A minibinder for a putative gamma-glutamylcyclotransferase

The target was a putative gamma-glutamylcyclotransferase from Methanococcales, or possibly one domain of it. Its site was mostly helical, with a strand and nearby loops contributing, and mixed hydrophobic side chains with charged, largely acidic ones.

Target sequence: MNLFVYGELMKDDVLLRLINRIPKKKKGMIKGYEKFFDYSIGYYGVRKKEGSEVSGIILLDITEEELKVFDYFEDEGELYYRVKTKAYDEDGEEYEVFLYVRDL

Starting binder, 94 residues: MSEEEAFREILRFLEEHREELIEIAKEVKRKKGETKPFGALYEALEELKRRHGIELLEDARLRKKLMFYFVVSGPRPGEGSDELARRIFEEIER

Here is the predicted structure of the unmutated complex.
Amino acid sequence: MNLFVYGELMKDDVLLRLINRIPKKKKGMIKGYEKFFDYSIGYYGVRKKEGSEVSGIILLDITEEELKVFDYFEDEGELYYRVKTKAYDEDGEEYEVFLYVRDL
Amino acid sequence: MSEEEAFREILRFLEEHREELIEIAKEVKRKKGETKPFGALYEALEELKRRHGIELLEDARLRKKLMFYFVVSGPRPGEGSDELARRIFEEIER
Repeated sequence: MNLFVYGELMKDDVLLRLINRIPKKKKGMIKGYEKFFDYSIGYYGVRKKEGSEVSGIILLDITEEELKVFDYFEDEGELYYRVKTKAYDEDGEEYEVFLYVRDL
Repeated sequence: MSEEEAFREILRFLEEHREELIEIAKEVKRKKGETKPFGALYEALEELKRRHGIELLEDARLRKKLMFYFVVSGPRPGEGSDELARRIFEEIER
């Protein structure tokens, strides 16, 4: 499973503390979303926005157990919502990724 | 109340209810098969919130700050941990 990240989960220290490893990474982007700072929680989020894109990191080969830990960290179902989308690396290669959005 | 003051009050509450929080987390591990400290802690915080009706734990900004606090102070010994967070994780792991 792959995960596209754009905030705190880009940080190696955060990844090490959450899952005790640094996944293989690729620079990437997602389309149809915009990144914004959410003042109600004090962190970045993404939401759907036609014609926009977000740059970030594709984390490769995330396990189901690791994804569950990320769900806890993101307060999935309350603060963020995990969805599927497509991300593209610097070579234009397409990846199916999970993404934590602020809004559905 | 400032966000800093509100967060300090959450930490004080967690210290006052530390044994209860740990007992809930251990029960979550046993009953739900949670093997990760964050999973057990998260479920225990939700139960503690329910039992005590603490409005500060309903605040999205403070909840996110609390999750990050436990990440920074988390399971890696000697990594600049706050004593409260370290003791909670150590007890959950026992």

All structures and binding effects here were computed; nothing was measured.

In the starting model, the binder's helix 2 laid F38 against target L18 and Y42 against target Y72, while helix 3 ran from A60, on target L79, to V71, on target V14, L18 and F73. Each variant was made from the running best and compared with it.

The first variant was K36S+V72T. Binder K36, in a loop, had rested on target V69, and V72, in helix 3, had grazed target R17. The pair was predicted to improve binding and became the running best. S36 hydrogen-bonded to the backbone of target L18, while T72 only brushed target V14. Binder F38 also picked up target V69, and R63 gained a salt bridge to target E78. The short serine may have anchored the loop, though neither mutation was tried alone.

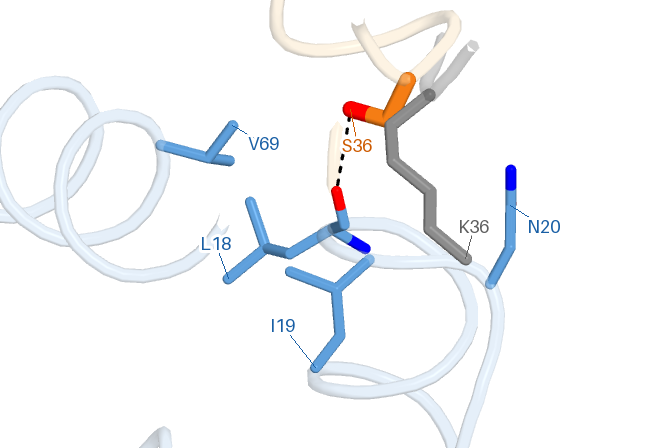
K36S with the old binder overlaid on the new pose, the old side chain gray, the new one orange, and target L18, I19, N20 and V69 blue. Each close-up shows one of several predicted models, with close polar atoms joined by dashes; some don't hold up in repeat predictions, and the text doesn't count them.

Y42T+M67L replaced the helix 2 tyrosine lying on target Y72 and a helix 3 methionine that skimmed target Y72 and F73. This was predicted to impair binding. The variant could not be placed reliably, so I can only suspect that threonine was too small to replace the aromatic contact.

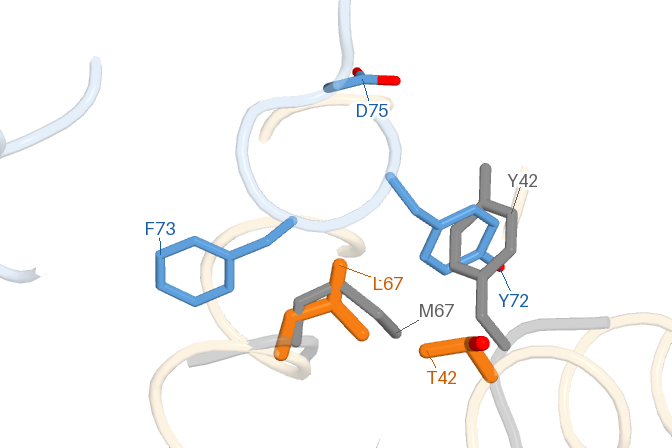
Y42T and M67L beside target Y72, F73 and D75.

R63D reversed the charge of a helix 3 arginine that formed salt bridges with target D75 and E78. It was predicted to impair binding severely. No trustworthy pose emerged, but an aspartate facing that acidic loop would presumably turn attraction into repulsion.

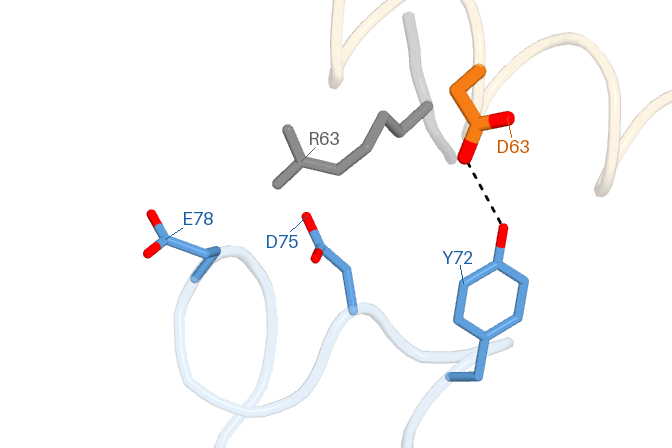
R63D with target Y72, D75 and E78.

Binder V71 sat among target V14, R17, L18 and F73, and V71N made it polar. Predicted binding was greatly impaired, and the binder's position was uncertain. An amide there probably had to shed water without finding good hydrogen-bond partners.

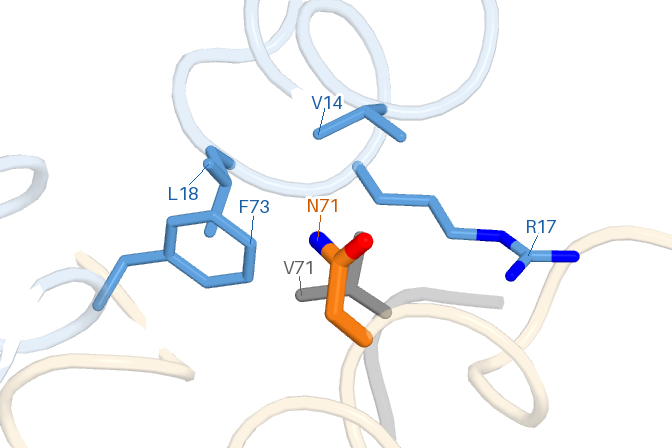
V71N among target V14, R17, L18 and F73.

F68I exchanged a helix 3 ring that touched target E8, Y43 and F73 for a branched aliphatic chain. Predicted binding was essentially unchanged, and the running best kept F68. Isoleucine reached the same residues, suggesting that the ring itself was dispensable. Elsewhere, binder R76 gained a salt bridge to target D13.

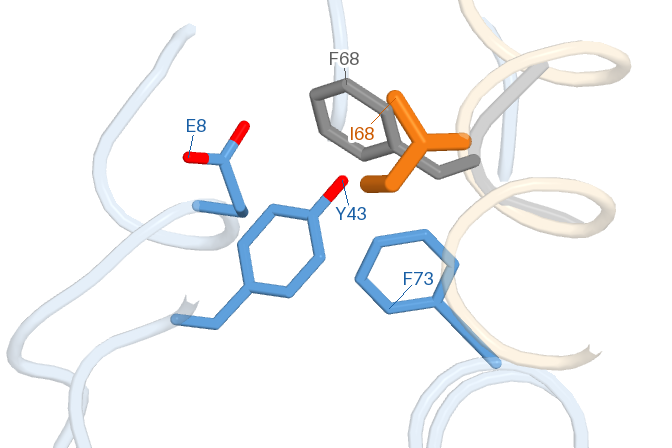
F68I against target E8, Y43 and F73.

A60I enlarged the helix 3 alanine tucked against target E78 and L79. The mutation was predicted to impair binding. There was no dependable model of the contact, but a branched side chain may have crowded the target loop.

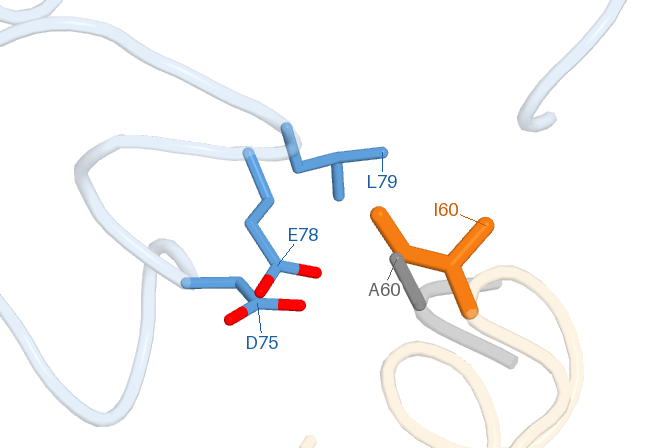
A60I near target D75, E78 and L79.

F70Y added a hydroxyl to a helix 3 ring that only brushed target R17. Modelled binding was impaired, with no settled pose. So marginal a contact did not explain the loss.

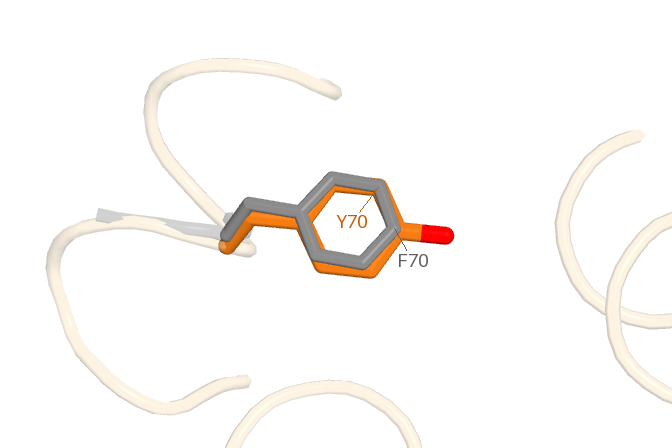
F70Y, with no target residue close enough to draw.

I22V+R76P altered a helix 1 residue and a loop residue, neither in steady contact with the target. Together they were predicted to improve binding greatly, and both were carried forward. The new residues made no steady contact either, although binder K32 gained a salt bridge to target E65. Proline might have stiffened the loop, or valine adjusted the binder's internal packing, but their contributions could not be separated.

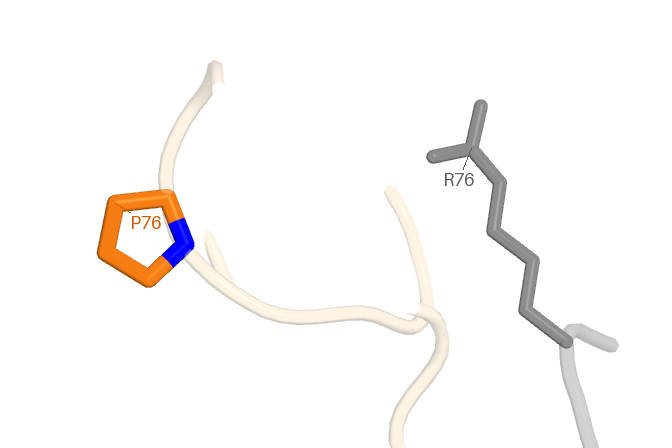
R76P with the old binder overlaid on the new pose and no target residue within drawing range.

In E34W+K64L, the loop glutamate had grazed target E65. The helix 3 lysine had lain against target Y43 and L79, hydrogen-bonded to the F73 backbone and paired with E74. The combination was predicted to impair binding. W34 spread over target E65, K68, V69 and Y72, while L64 kept the lysine's packing but neither polar interaction. Losing those may have outweighed the added surface, though contacts around the binder's loop also rearranged.

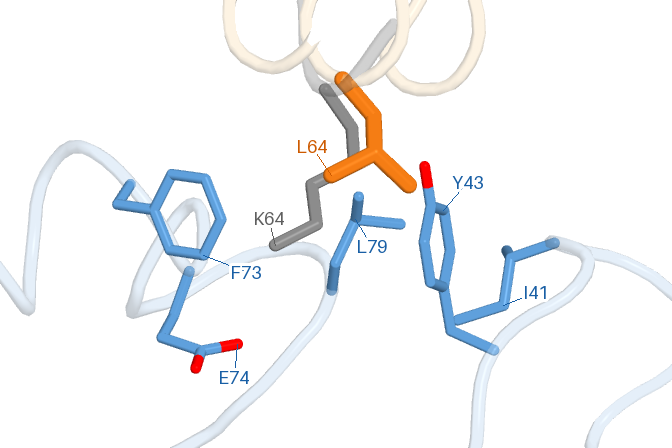
K64L with target I41, Y43, F73, E74 and L79.

K29M changed a helix 1 lysine that had no lasting contact with the target. It was predicted to improve binding and joined the running best. Methionine had no lasting contact either, but binder E93 gained a salt bridge to target R17. The benefit was probably indirect, perhaps through the packing of the binder's helices.

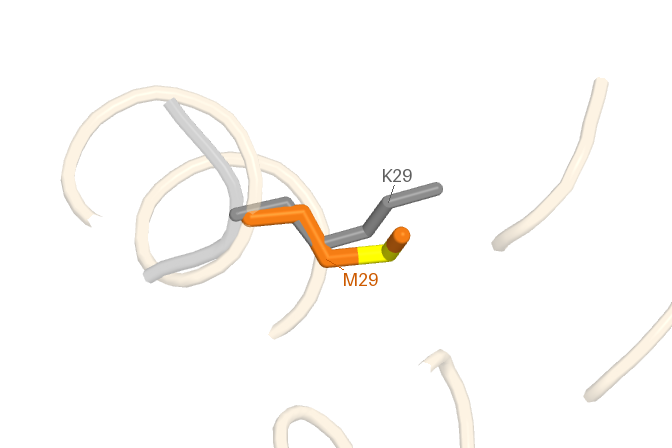
K29M, with no target residue near enough to show.

M29Y+V71W changed that same helix 1 position along with the valine nestled against target V14, R17, L18 and F73. A large impairment of binding was predicted, and the binder could not be confidently positioned. Tryptophan may have overfilled a space suited to valine, although the tyrosine could also have contributed.

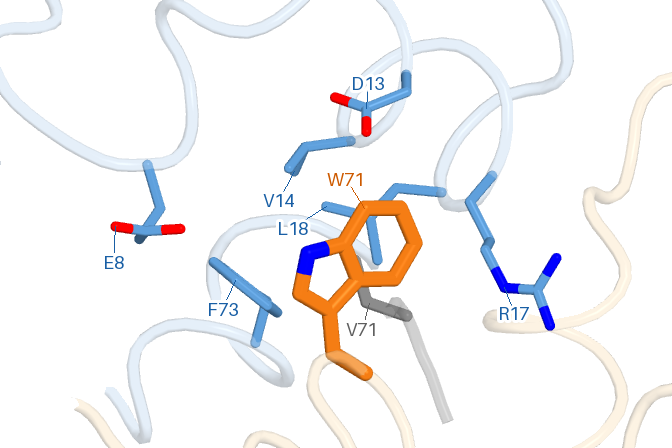
V71W amid target residues including V14, R17, L18 and F73.

A60L+F89K replaced the alanine on target E78 and L79 and a helix 4 phenylalanine on target R17. The pair was predicted to impair binding heavily. L60 retained only L79, K89 made no steady contact, and binder S36 lost its hydrogen bond. Bulk at position 60 may again have been unwelcome, and lysine would be a poor partner for arginine.

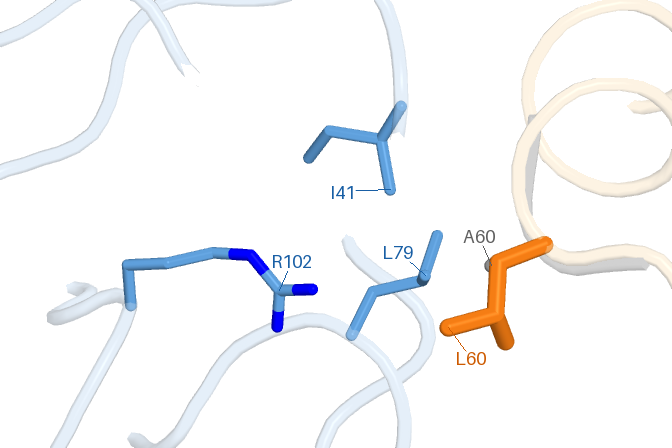
A60L with target I41, L79 and R102, the old binder overlaid on the new pose.

G39I+F68R involved a helix 2 glycine that skimmed target V69 and Y72, and the phenylalanine then resting on target E8 and Y43. Binding was predicted to be impaired. I39 pressed against target K68, V69 and Y72, and the binder's S36 hydrogen bond disappeared. R68 stayed on target Y43 and paired with E8, but also approached target K11, whose like charge may have offset that gain.

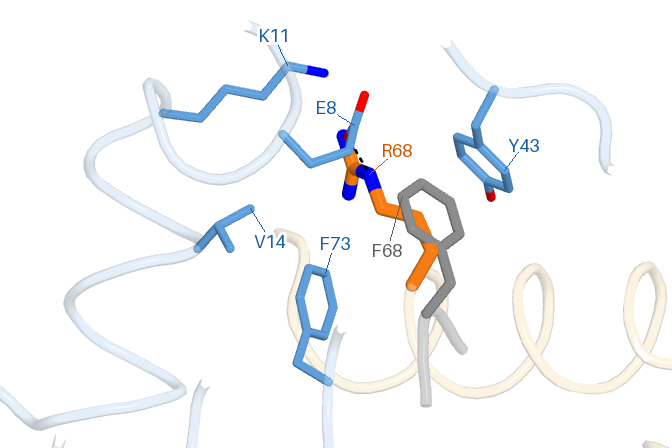
F68R with target E8, K11, V14, Y43 and F73.

E43N+F68K changed that phenylalanine together with a helix 2 glutamate, which lay against target Y72, hydrogen-bonded to it and sat near the like charge of target E65. This was predicted to impair binding sharply. N43 scarcely reached Y72, while the new lysine kept both of the ring's contacts and formed a salt bridge with target E8. The weakened Y72 contact or the cost of partly burying a charge could have been responsible.

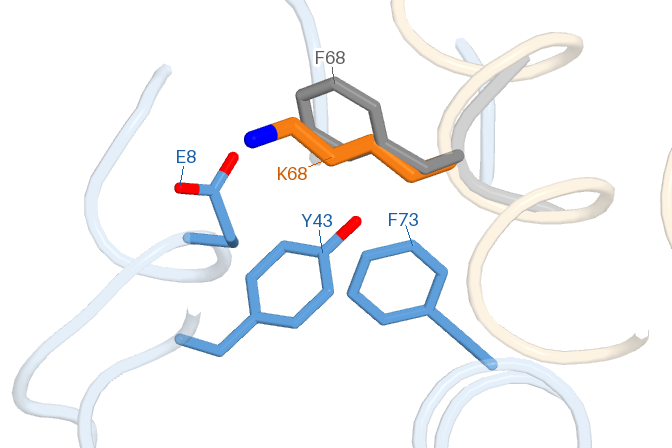
F68K beside target E8, Y43 and F73.

G39I was then made alone, at the glycine lightly touching target V69 and Y72. It was predicted to impair binding. Isoleucine again met target K68, V69 and Y72, and binder F38 gained aromatic contacts, but S36 lost its hold on target L18 and I19. The added bulk seemingly shifted the binder at the loop's expense, which could also account for the earlier G39I+F68R result.

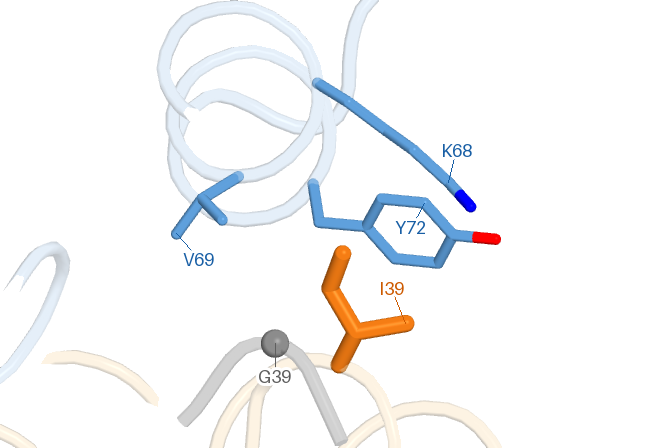
G39I against target K68, V69 and Y72.

E93Y replaced the helix 4 glutamate paired with target R17. The mutation was predicted to impair binding greatly. Tyrosine hydrogen-bonded to target N20 instead, and binder F38 also lost contact with R17. A neutral hydrogen bond was apparently a poor substitute for the charge pair.

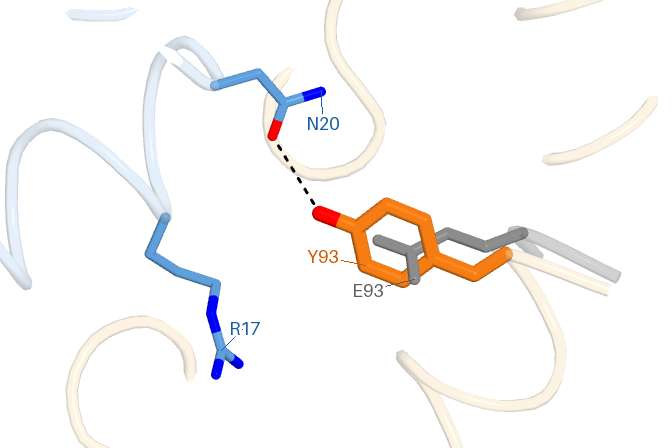
E93Y with target R17 and N20.

Y42R+A60Y altered the tyrosine on target Y72 and the alanine on target E78 and L79. Predicted binding was severely impaired, and no reliable pose was found. Lost aromatic packing and crowding at position 60 would both fit the earlier variants.

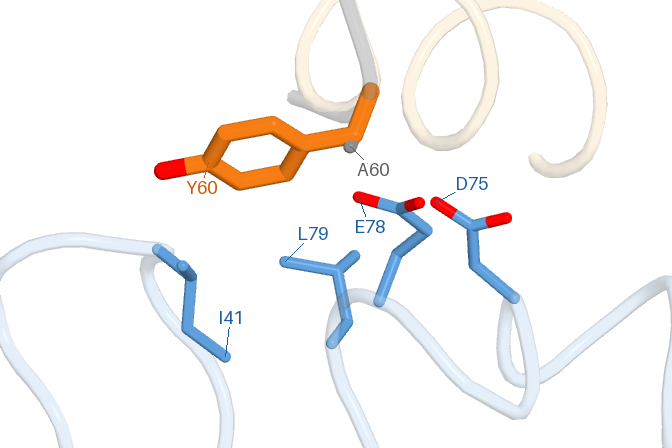
A60Y near target I41, D75, E78 and L79.

E34W+F68V changed the loop glutamate at the fringe of target E65 and the ring on target E8 and Y43. Together they were predicted to impair binding strongly. This time W34 merely grazed target Y72. V68 touched target Y43 and F73 but not E8, and binder T35 lost its hydrogen bond to target E65. Valine may have been too short where isoleucine sufficed, or tryptophan may have disturbed the loop.

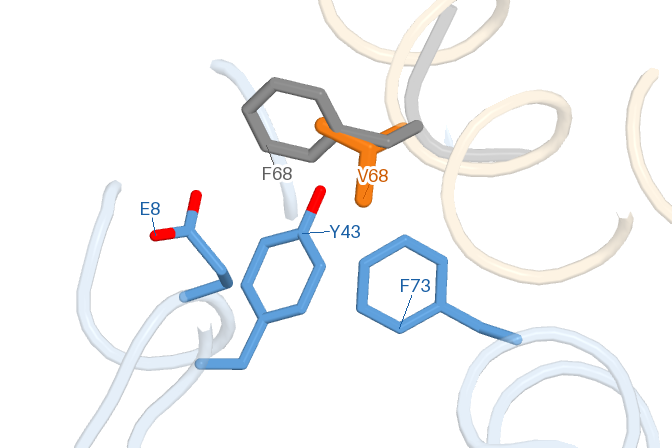
F68V with target E8, Y43 and F73.

R61L+K64I replaced two basic residues in helix 3. R61 had hydrogen-bonded to the backbone of target S40, and K64 had engaged target Y43, F73, E74 and L79. The pair was predicted to impair binding by a wide margin. The pose was uncertain, but neither new side chain could make the old polar interactions, which seemed the likely cause.

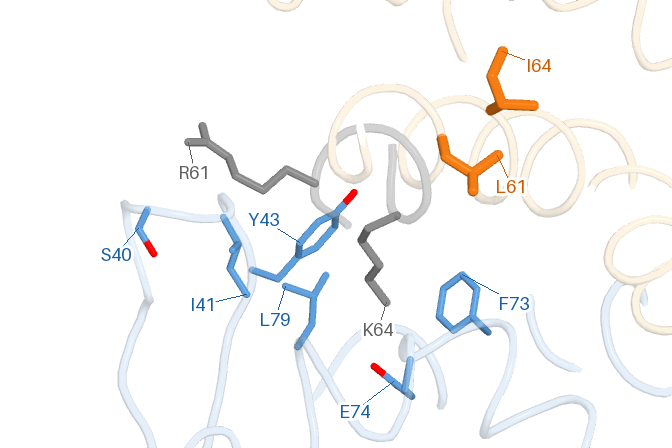
R61L and K64I overlaid on the earlier design's pose, with target S40, I41, Y43, F73, E74 and L79.

The best design overall carried I22V+K29M+K36S+V72T+R76P. It was predicted to bind far better than the start, and its interface was modelled with confidence.

Final binder: MSEEEAFREILRFLEEHREELVEIAKEVMRKKGETSPFGALYEALEELKRRHGIELLEDARLRKKLMFYFVTSGPPPGEGSDELARRIFEEIER

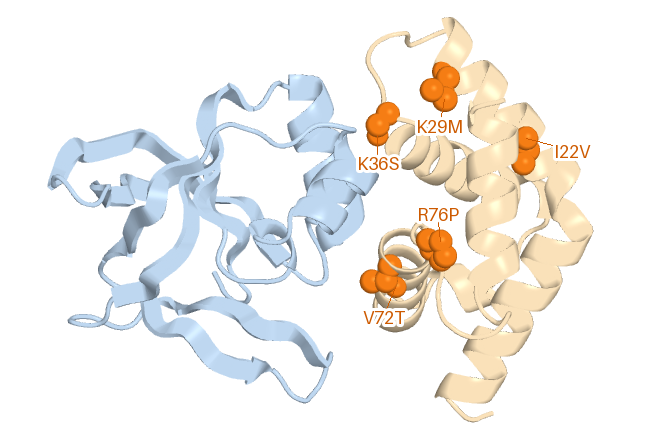
The final complex, with the target pale blue, the binder pale orange and the side chains that differ from the start as orange spheres.

The predictions favored a binder that matched the target's charges around a closely fitted hydrophobic patch. Single mutations made the clearest case for arginine at binder position 63 facing target D75 and E78, glutamate at 93 facing target R17, and a nonpolar valine at 71 against target V14, L18 and F73. Paired mutations suggested keeping binder Y42 and E43 on target Y72, K64 on target E74, R61 on the target S40 backbone and F89 on target R17. Binder S36 and F38 held the region around target L18, and position 68 accepted phenylalanine or isoleucine.

The predictions disfavored bulk at binder positions 39 and 60, a polar or probably an oversized residue at 71, tyrosine at 70, and trading salt bridges for hydrophobic surface. Extra contacts did not reliably help, and some of the predicted gains came from positions in helix 1 and a loop that made no steady contact with the target.